Target, a DUF6941 family protein from Staphylococcus: MAKISWLVPIMRALNNEDGELVLDTPLTQLALEAFPNNYTFSIAFGIIDLNPNILNEMKLRIGIERQDNTEYEIFNANIQMESNLNKEYKEFLVGKTVEYNSNINLNNFRFAEPGLYFIELTIDNNPTKINFRVTPKGVK

Starting antibody Fv: VH: EVQLVESGGGLVQPGGSLRLSCAASGFTFSYTFMSWVRQAPGKGLEWVATITPSKGTTYYLDSVKGRFTISRDSSKNTLYLQMNSLRAEDTAVYYCAPFNPYGPSYWGQGTLVTVSS VL: DIQMTQSPSSLSASVGDRVTITCKASQNIYAYLAWYQQKPGKAPKTLIYLADLLETGVPSRFSGSGSGTDFTLTISSLQPEDFATYFCLQKYSYPFTFGQGTKVEIK

Predicted starting complex, target first:
């Protein structure tokens, strides 16, 4: 069963000359000029024990943890993952699992309020949740 | 195209029960916040209940809490409102609507519930 | 619970007039405000969501503004089809609450 090995919001995802994923600027805190505000960022993640021979799907949830520790969910999406493996490579992987690192780009995501945001990514009913803080600029 | 068709309204005596249904299409029902909103004749709009897509968490207007139950059947793309212990003040047109916090809302045509002796 | 107060409760205006409707929240709701139009005997229709985002297919004469507690719906040049009642709704916290409505009549 597949699991999320790591999960981090970043400013942007890049690929180096060897095609390896490079994470530009982890976002533990995001300071914005005003609210609402649009911001483009990426969610980078790694998966272990992924079956490359099936159509894998993930659920993405984004929301805010309010003062009473309740979640206020603001975004929900289903993400289908496709293998780019050629037919011969897939045949070698029958009955095997792989590790997979990738990212989800969020273009002009609208932040309506400052607060403690969560990102939850679920694969094979195994959720992983992380937090990051969004603040107004000039206020600590 | 989003389509929402409410049904199950009618005339019922005080203390009675009624189940409303909303058949939904044109969007991914299982990833959508679903709500009931009502409008008494000649009055404004009143939010009644919401069910969340992820965990199925339910929220209710205080005056209906304990009497109404919102539920969904994602295999049938159908939203329900079970209404028990009905009162005259529950008389309204009931609308089914996706109510995403960050997104637009779409509305069905409504179904009339009349609670009268 | 968050109380939403609309002003005015009704108005009459001529075709071509600029119409402004306000909605005031009893506490900070950031930008979690939507505007709806309802014509007699019909279901409501979304005009604006997240305070200032125009719903697909809504004419550009409609605009929303504001954040925090004070919000405005503006119709820049009133048309005959804009005869309706307009409602604001806060979606910041449950229970979600509507304003009382503003009836717009065309002279």
């Amino acid at each position: 069963m597949a699991k999320i090995s790591w999960l981090v919001p970043i400013m942007r995802a890049l690929n180096n000359e060897d095609g390896e994923l490079v994470l530009d600027t982890p976002l533990t805190q995001l300071a914005l000029e005003a609210f609402p505000n649009n911001y483009t960022f990426s969610i980078a993640f790694g998966i272990i024990d992924l079956n490359p021979n099936i159509l894998n799907e993930m659920k993405l949830r984004i929301g805010i943890e309010r003062q009473d520790n309740t979640e206020y969910e603001i975004f929900n999406a289903n993400i289908q993952m496709e293998s780019n493996l050629n037919k011969e490579y897939k045949e070698f992987l029958v009955g095997k699992t792989v590790e997979y690192n990738s990212n989800i780009n969020l273009n002009n995501f609208r932040f309506a309020e400052p607060g403690l945001y969560f990102i939850e990514l679920t694969i094979d009913n195994n959720p992983t949740k992380i937090n990051f803080r969004v603040t107004p600029k000039g206020v600590k | 195209e989003v389509q929402l068709v409410e049904s199950g309204g009618g005339l019922v005596q005080p203390g009675g029960s009624l189940r409303l249904s909303c058949a939904a299409s044109g969007f991914t029902f299982s990833y959508t916040f679903m709500s009931w909103v009502r409008q008494a004749p000649g009055k404004g709009l009143e939010w009644v209940a919401t069910i969340t897509p992820s965990k199925g968490t339910t929220y209710y207007l205080d005056s209906v809490k304990g009497r109404f139950t919102i539920s969904r059947d994602s295999s049938k793309n159908t939203l329900y409102l079970q209404m028990n212990s009905l009162r005259a003040e529950d008389t309204a047109v009931y609308y089914c609507a996706p109510f995403n916090p960050y997104g637009p809302s779409y509305w069905g045509q409504g179904t009339l519930v009349t609670v009268s002796s | 619970d968050i109380q939403m107060t609309q002003s005015p409760s009704s108005l009459s205006a001529s075709v071509g007039d600029r119409v402004t409707i306000t909605c005031k929240a009893s506490q900070n709701i950031y930008a979690y405000l939507a505007w709806y139009q309802q014509k007699p005997g019909k279901a409501p229709k979304t005009l604006i969501y997240l305070a200032d985002l125009l719903e697909t297919g809504v004419p550009s004469r409609f605009s929303g503004s504001g954040s925090g507690t004070d919000f405005t719906l503006t119709i820049s040049s009133l048309q005959p089809e804009d005869f309706a009642t307009y409602f604001c709704l806060q979606k910041y916290s449950y229970p979600f609450t509507f304003g009382q409505g503003t009836k717009v009549e065309i002279k």

The site centers on target strand residues E71 to N76, with K59, R61, R66, F35, P36 and the stretch from N108 to P114 around them. HC and LC mark the antibody's heavy and light chains, each numbered sequentially, and unprefixed residues are the target's. All structures and effects on binding are computed, not measured, and may be mistaken.

Design 1 changes Y to S at HC position 102, Y to Q at LC position 32 and L to V at LC position 53. The predicted effect is strongly negative. Originally, HC Y102 in CDR-H3 lies against I74 and R110, LC Y32 hydrogen bonds to E113, and LC L53 meets R110. The variant cannot be placed reliably, perhaps because it loses aromatic surface, and the starting antibody remains the working design.

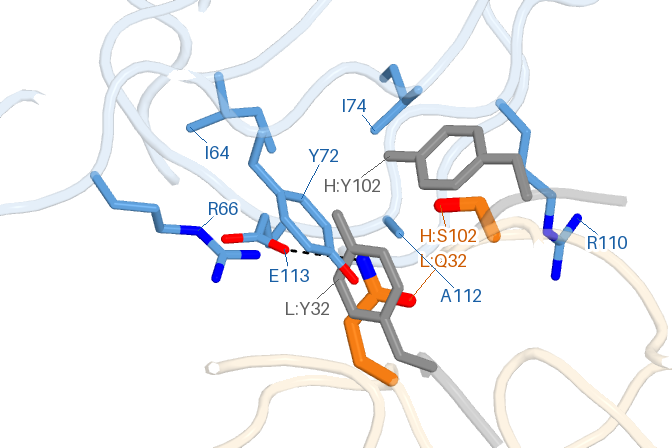
Y to Q at LC position 32 and Y to S at HC position 102 (old gray, new orange), near target I74, R110 and E113 (blue). The close-ups each come from a single predicted structure, whose polar contacts are dashed; the discussion ignores those that don't recur across predictions.

Design 2 combines T to N at HC position 32, N to H at HC position 100, Y to W at LC position 30 and K to L at LC position 91. With a positive predicted effect, it becomes the working design. LC W30 in CDR-L1 keeps the packing against E113 and P114 and also reaches F35, while LC L91 preserves a backbone hydrogen bond to Y72. Neither HC position makes steady contact. The larger ring may help, but its contribution is not isolated.

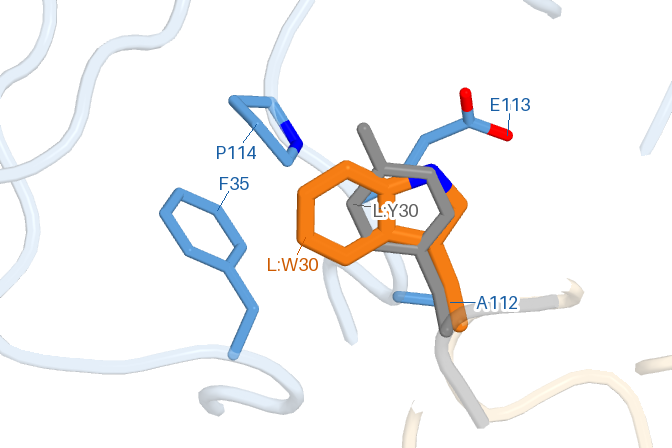
Y to W at LC position 30, near F35, E113 and P114.

In design 3, F to Y at HC position 33, S to P at HC position 54 and L to I at LC position 50 have a strongly negative predicted effect. HC Y33 gains a hydrogen bond to the E73 backbone, and LC I50 still meets R110. Proline, however, loses the serine's hydrogen bonds to E73 and N76 and only grazes R61, which may outweigh the gain.

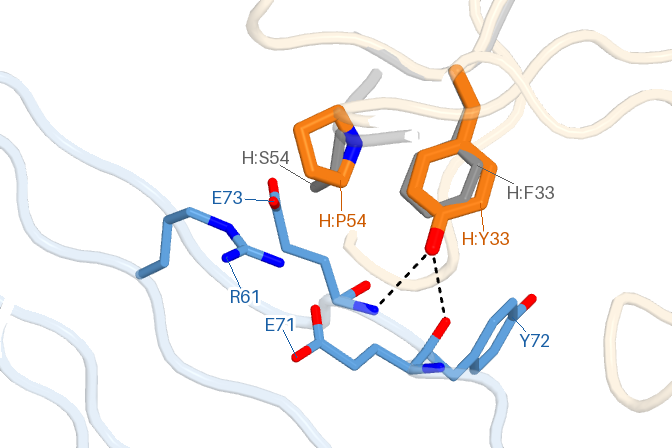
S to P at HC position 54 and F to Y at HC position 33, near R61 and E73, with the old binder overlaid on the new pose.

Design 4 introduces S to W at HC position 54, A to Y at LC position 31 and Y to F at LC position 94. The predicted effect is sharply negative, and no reliable pose emerges. HC S54 sits against R61 and LC A31 against P36, so bulky rings may not fit there.

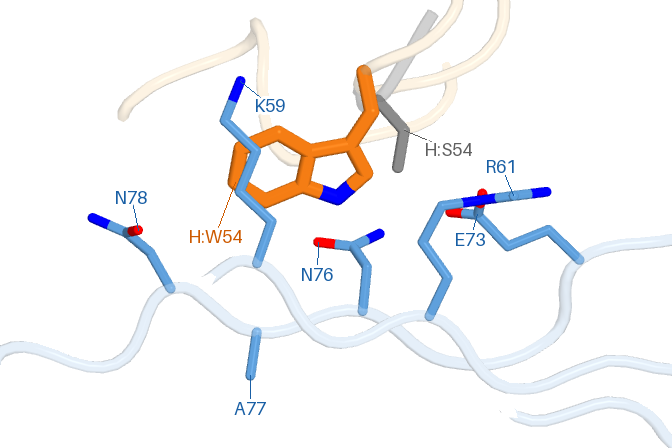
S to W at HC position 54, near R61, E73 and N76.

Design 5 carries F to N at HC position 33, P to T at HC position 53 and F to Y at LC position 96. Its predicted effect is positive, and all three mutations are kept. HC N33 gives up most of the packing against E73, but HC T53 in CDR-H2 and the unchanged HC H100 now hydrogen bond to that residue. In CDR-L3, LC Y96 turns a glancing contact with Y72 into packing and a hydrogen bond. Polar partners plausibly suit the E73 carboxylate better than a phenyl ring.

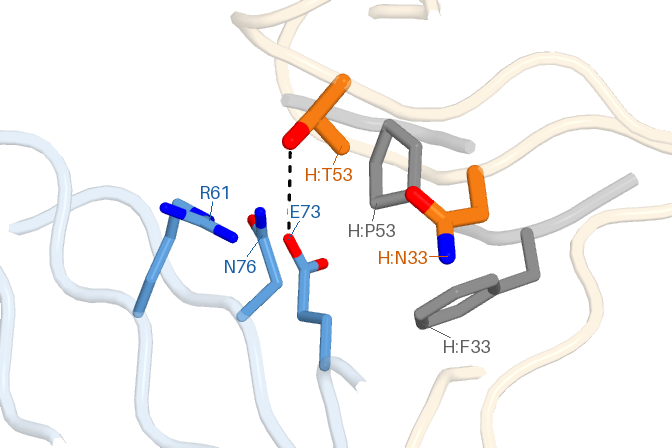
P to T at HC position 53 and F to N at HC position 33, near E73 and N76.

Design 6 makes four HC mutations: Y to L at position 31, S to W at 54, H to T at 100 and P to Y at 101. The predicted effect is strongly negative. The replaced residues include HC H100, bonded to E73, and HC P101, resting against Y72 and I74. Without a dependable pose, the cause stays unresolved.

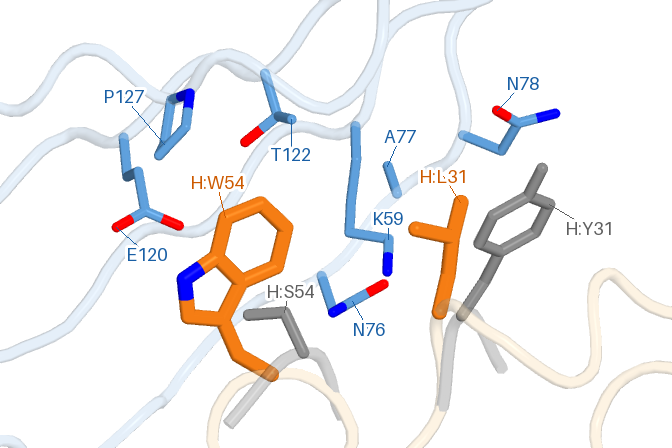
Y to L at HC position 31 and S to W at HC position 54, overlaid on the earlier pose near K59, N76 and N78.

For design 7, P to S at HC position 101, Y to I at LC position 92 and S to G at LC position 93 give a large negative predicted effect. The proline packed against Y72 and I74, and the tyrosine against R66. The new pose is uncertain, though serine and glycine might loosen both CDR3 loops.

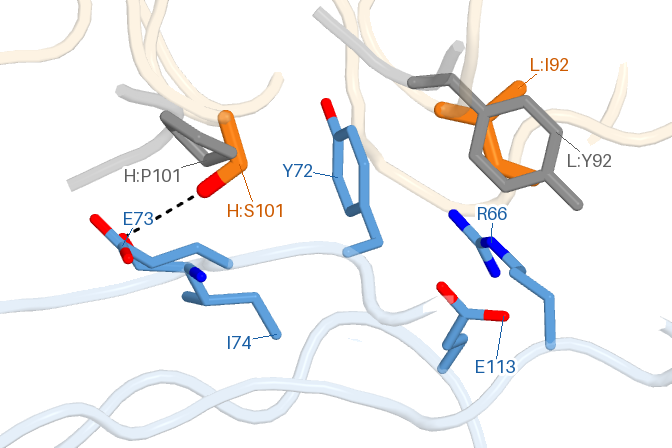
P to S at HC position 101 and Y to I at LC position 92, near R66, Y72 and I74.

Design 8 alters the LC alone, with L to I at position 53, S to T at 93 and Y to W at 96. The predicted effect is about neutral, so the working design stands. These similar side chains keep the same contacts: LC I53 meets R110, LC T93 brushes R66, and LC W96 packs and hydrogen bonds with Y72.

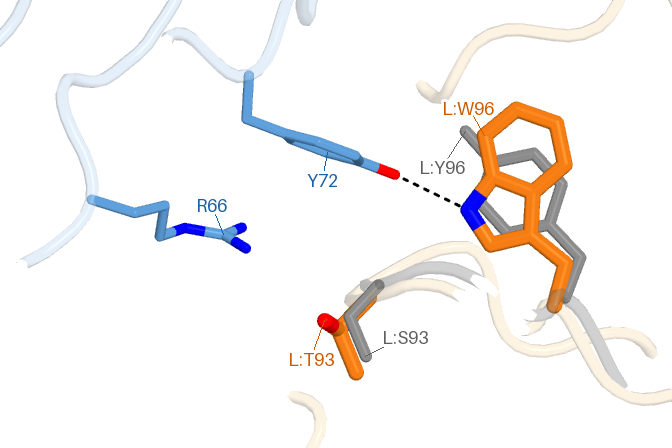
Y to W at LC position 96 and S to T at LC position 93, near R66 and Y72.

Design 9 changes N to T at HC position 33 and, in the LC, Y to F at position 32, L to G at 50 and L to P at 53. A strongly negative predicted effect follows, with no trustworthy pose. Phenylalanine lacks the hydroxyl for bonding to E113, and both CDR-L2 leucines lay against R110, so either loss could contribute.

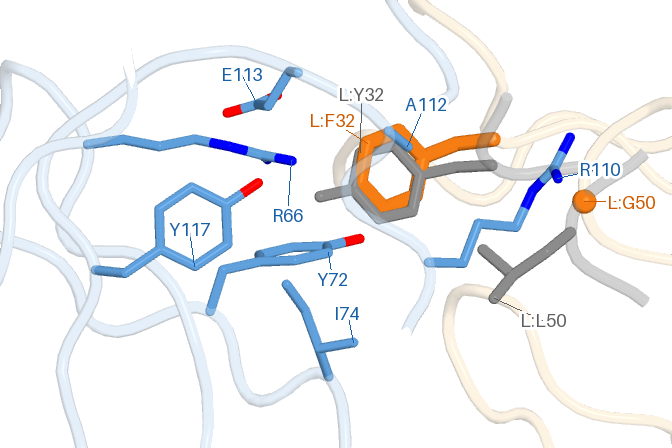
Y to F at LC position 32 and L to G at LC position 50, near R110 and E113.

Design 10 joins S to N at HC position 54 and K to N at HC position 55 with Y to S at LC position 92 and Y to I at LC position 96. The predicted effect is negative. HC N54 gains a hydrogen bond to E71, but the lysine's salt bridge to it disappears. LC S92 keeps only the backbone bond to R66, and LC I96 loses hold of Y72, suggesting that smaller side chains fall short here.

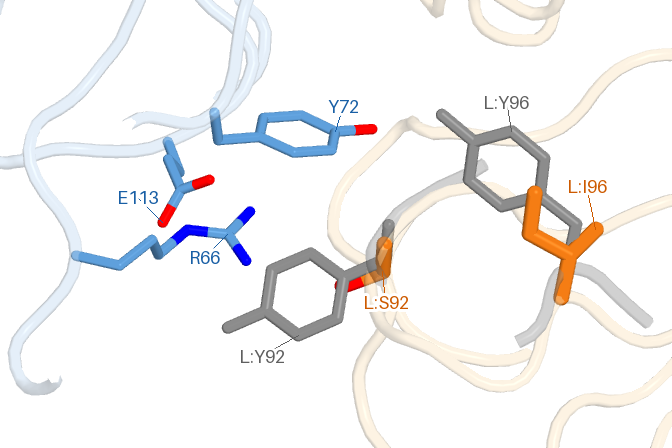
Y to S at LC position 92 and Y to I at LC position 96, near R66 and Y72.

In design 11, the HC takes Y to S at position 31, H to N at 100 and Y to L at 102, and the LC takes W to M at position 30. The predicted effect is strongly negative. HC N100 loses E73, HC L102 loses F75, R110 and the backbone bond to I74, and LC M30 loses F35 and P114. New hydrogen bonds from HC S31 to N78 apparently cannot compensate.

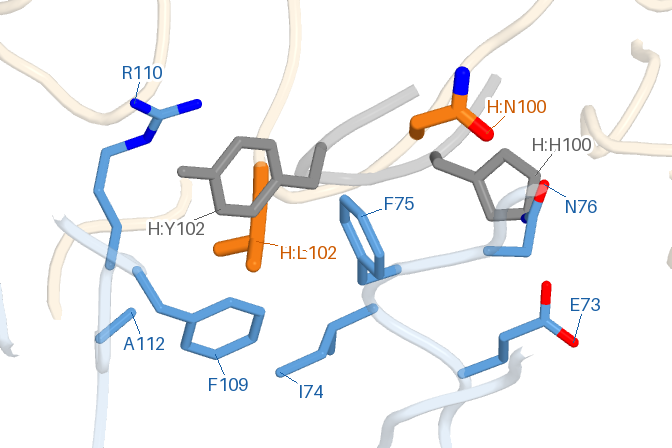
Y to L at HC position 102 and H to N at HC position 100, near E73, I74 and R110.

Design 12 has Y to I at HC position 102, Y to I at LC position 32 and Y to N at LC position 92. Together they have a large negative predicted effect. HC I102 no longer reaches F75, F109 or R110, LC I32 loses the E113 hydrogen bond, and LC N92 stops packing against R66. The pose shifts and HC H100 leaves E73, suggesting that the rings help position the antibody.

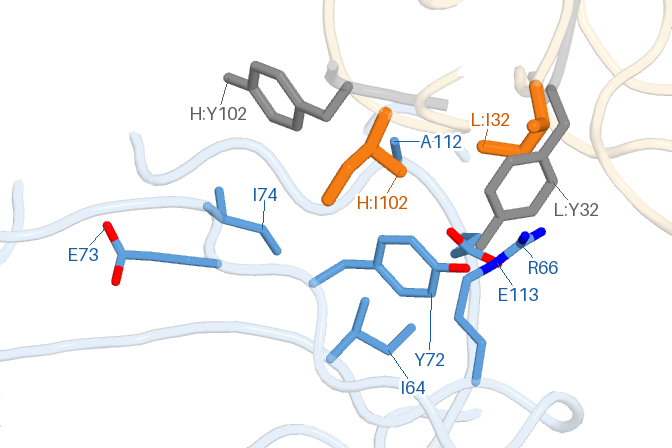
Y to I at HC position 102 and LC position 32, near I74 and E113, with the old binder overlaid on the new pose.

Design 13 introduces Y to P at HC position 31, W to P at LC position 30 and L to Q at LC position 91. Its predicted effect is negative. HC P31 loses K59 and the backbone bond to N76, while LC Q91 retains the bond to Y72. LC P30 touches A112 and E113 but misses F35 and P114, consistent with a preference for a large ring there.

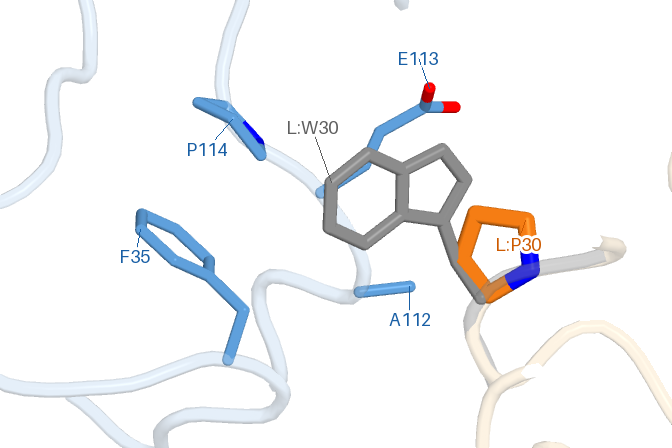
W to P at LC position 30, near F35, E113 and P114.

Design 14 combines Y to G at HC position 31, F to L at HC position 99 and E to D at LC position 55. The predicted effect is positive, making this the working design. In CDR-H1, a backbone hydrogen bond to K59 replaces the tyrosine's contacts with K59, N76 and N78. The other two positions make no steady contact. Glycine may let the loop settle differently, but the contacts alone do not explain the gain.

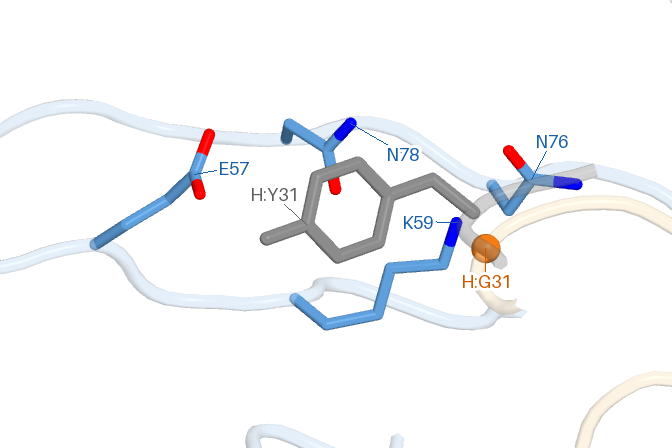
Y to G at HC position 31, near K59, N76 and N78.

Design 15 makes three HC mutations, F to I at position 29, K to R at 55 and P to T at 104, with a negative predicted effect. None of these positions steadily touches the target in either the working design or the variant, so contacts offer no explanation.

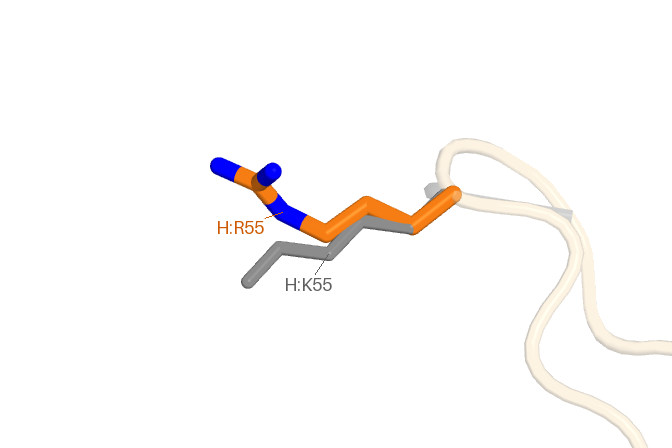
K to R at HC position 55, with no target residue close enough to draw.

Design 14, which also carries the mutations of designs 2 and 5, is the best overall and is predicted to bind far better than the start: VH: EVQLVESGGGLVQPGGSLRLSCAASGFTFSGNNMSWVRQAPGKGLEWVATITTSKGTTYYLDSVKGRFTISRDSSKNTLYLQMNSLRAEDTAVYYCAPLHPYGPSYWGQGTLVTVSS VL: DIQMTQSPSSLSASVGDRVTITCKASQNIWAYLAWYQQKPGKAPKTLIYLADLLDTGVPSRFSGSGSGTDFTLTISSLQPEDFATYFCLQLYSYPYTFGQGTKVEIK

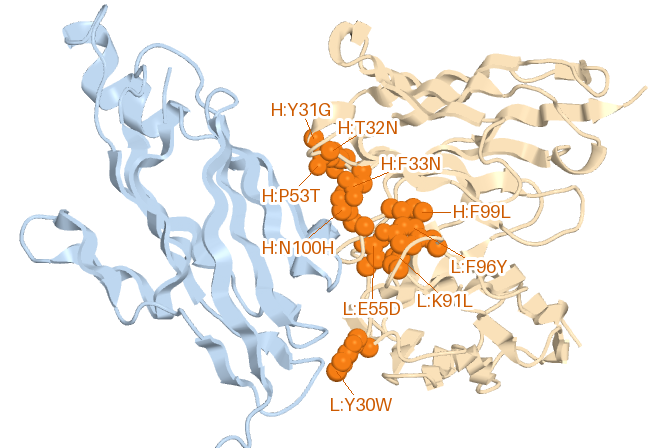
The final complex, with the target pale blue, the antibody pale orange and side chains that differ from the start as orange spheres.

The predictions favor an aromatic framework around this site: HC Y102 against I74, F75, F109 and R110, LC Y32 bonded to E113, LC W30 over F35 and P114, and LC Y92 against R66. They also favor hydrogen-bonding partners for E73, here HC T53 and HC H100, and a ring that can hydrogen bond to Y72 at LC position 96, either tyrosine or tryptophan. HC P101 covers Y72 and I74, while aliphatic LC residues 50 and 53 flank R110 beside its salt bridge to LC D52. Designs that strip out these rings, or put tryptophan or proline at HC position 54, are disfavored. Because every design changes several residues, each single-position preference remains an inference.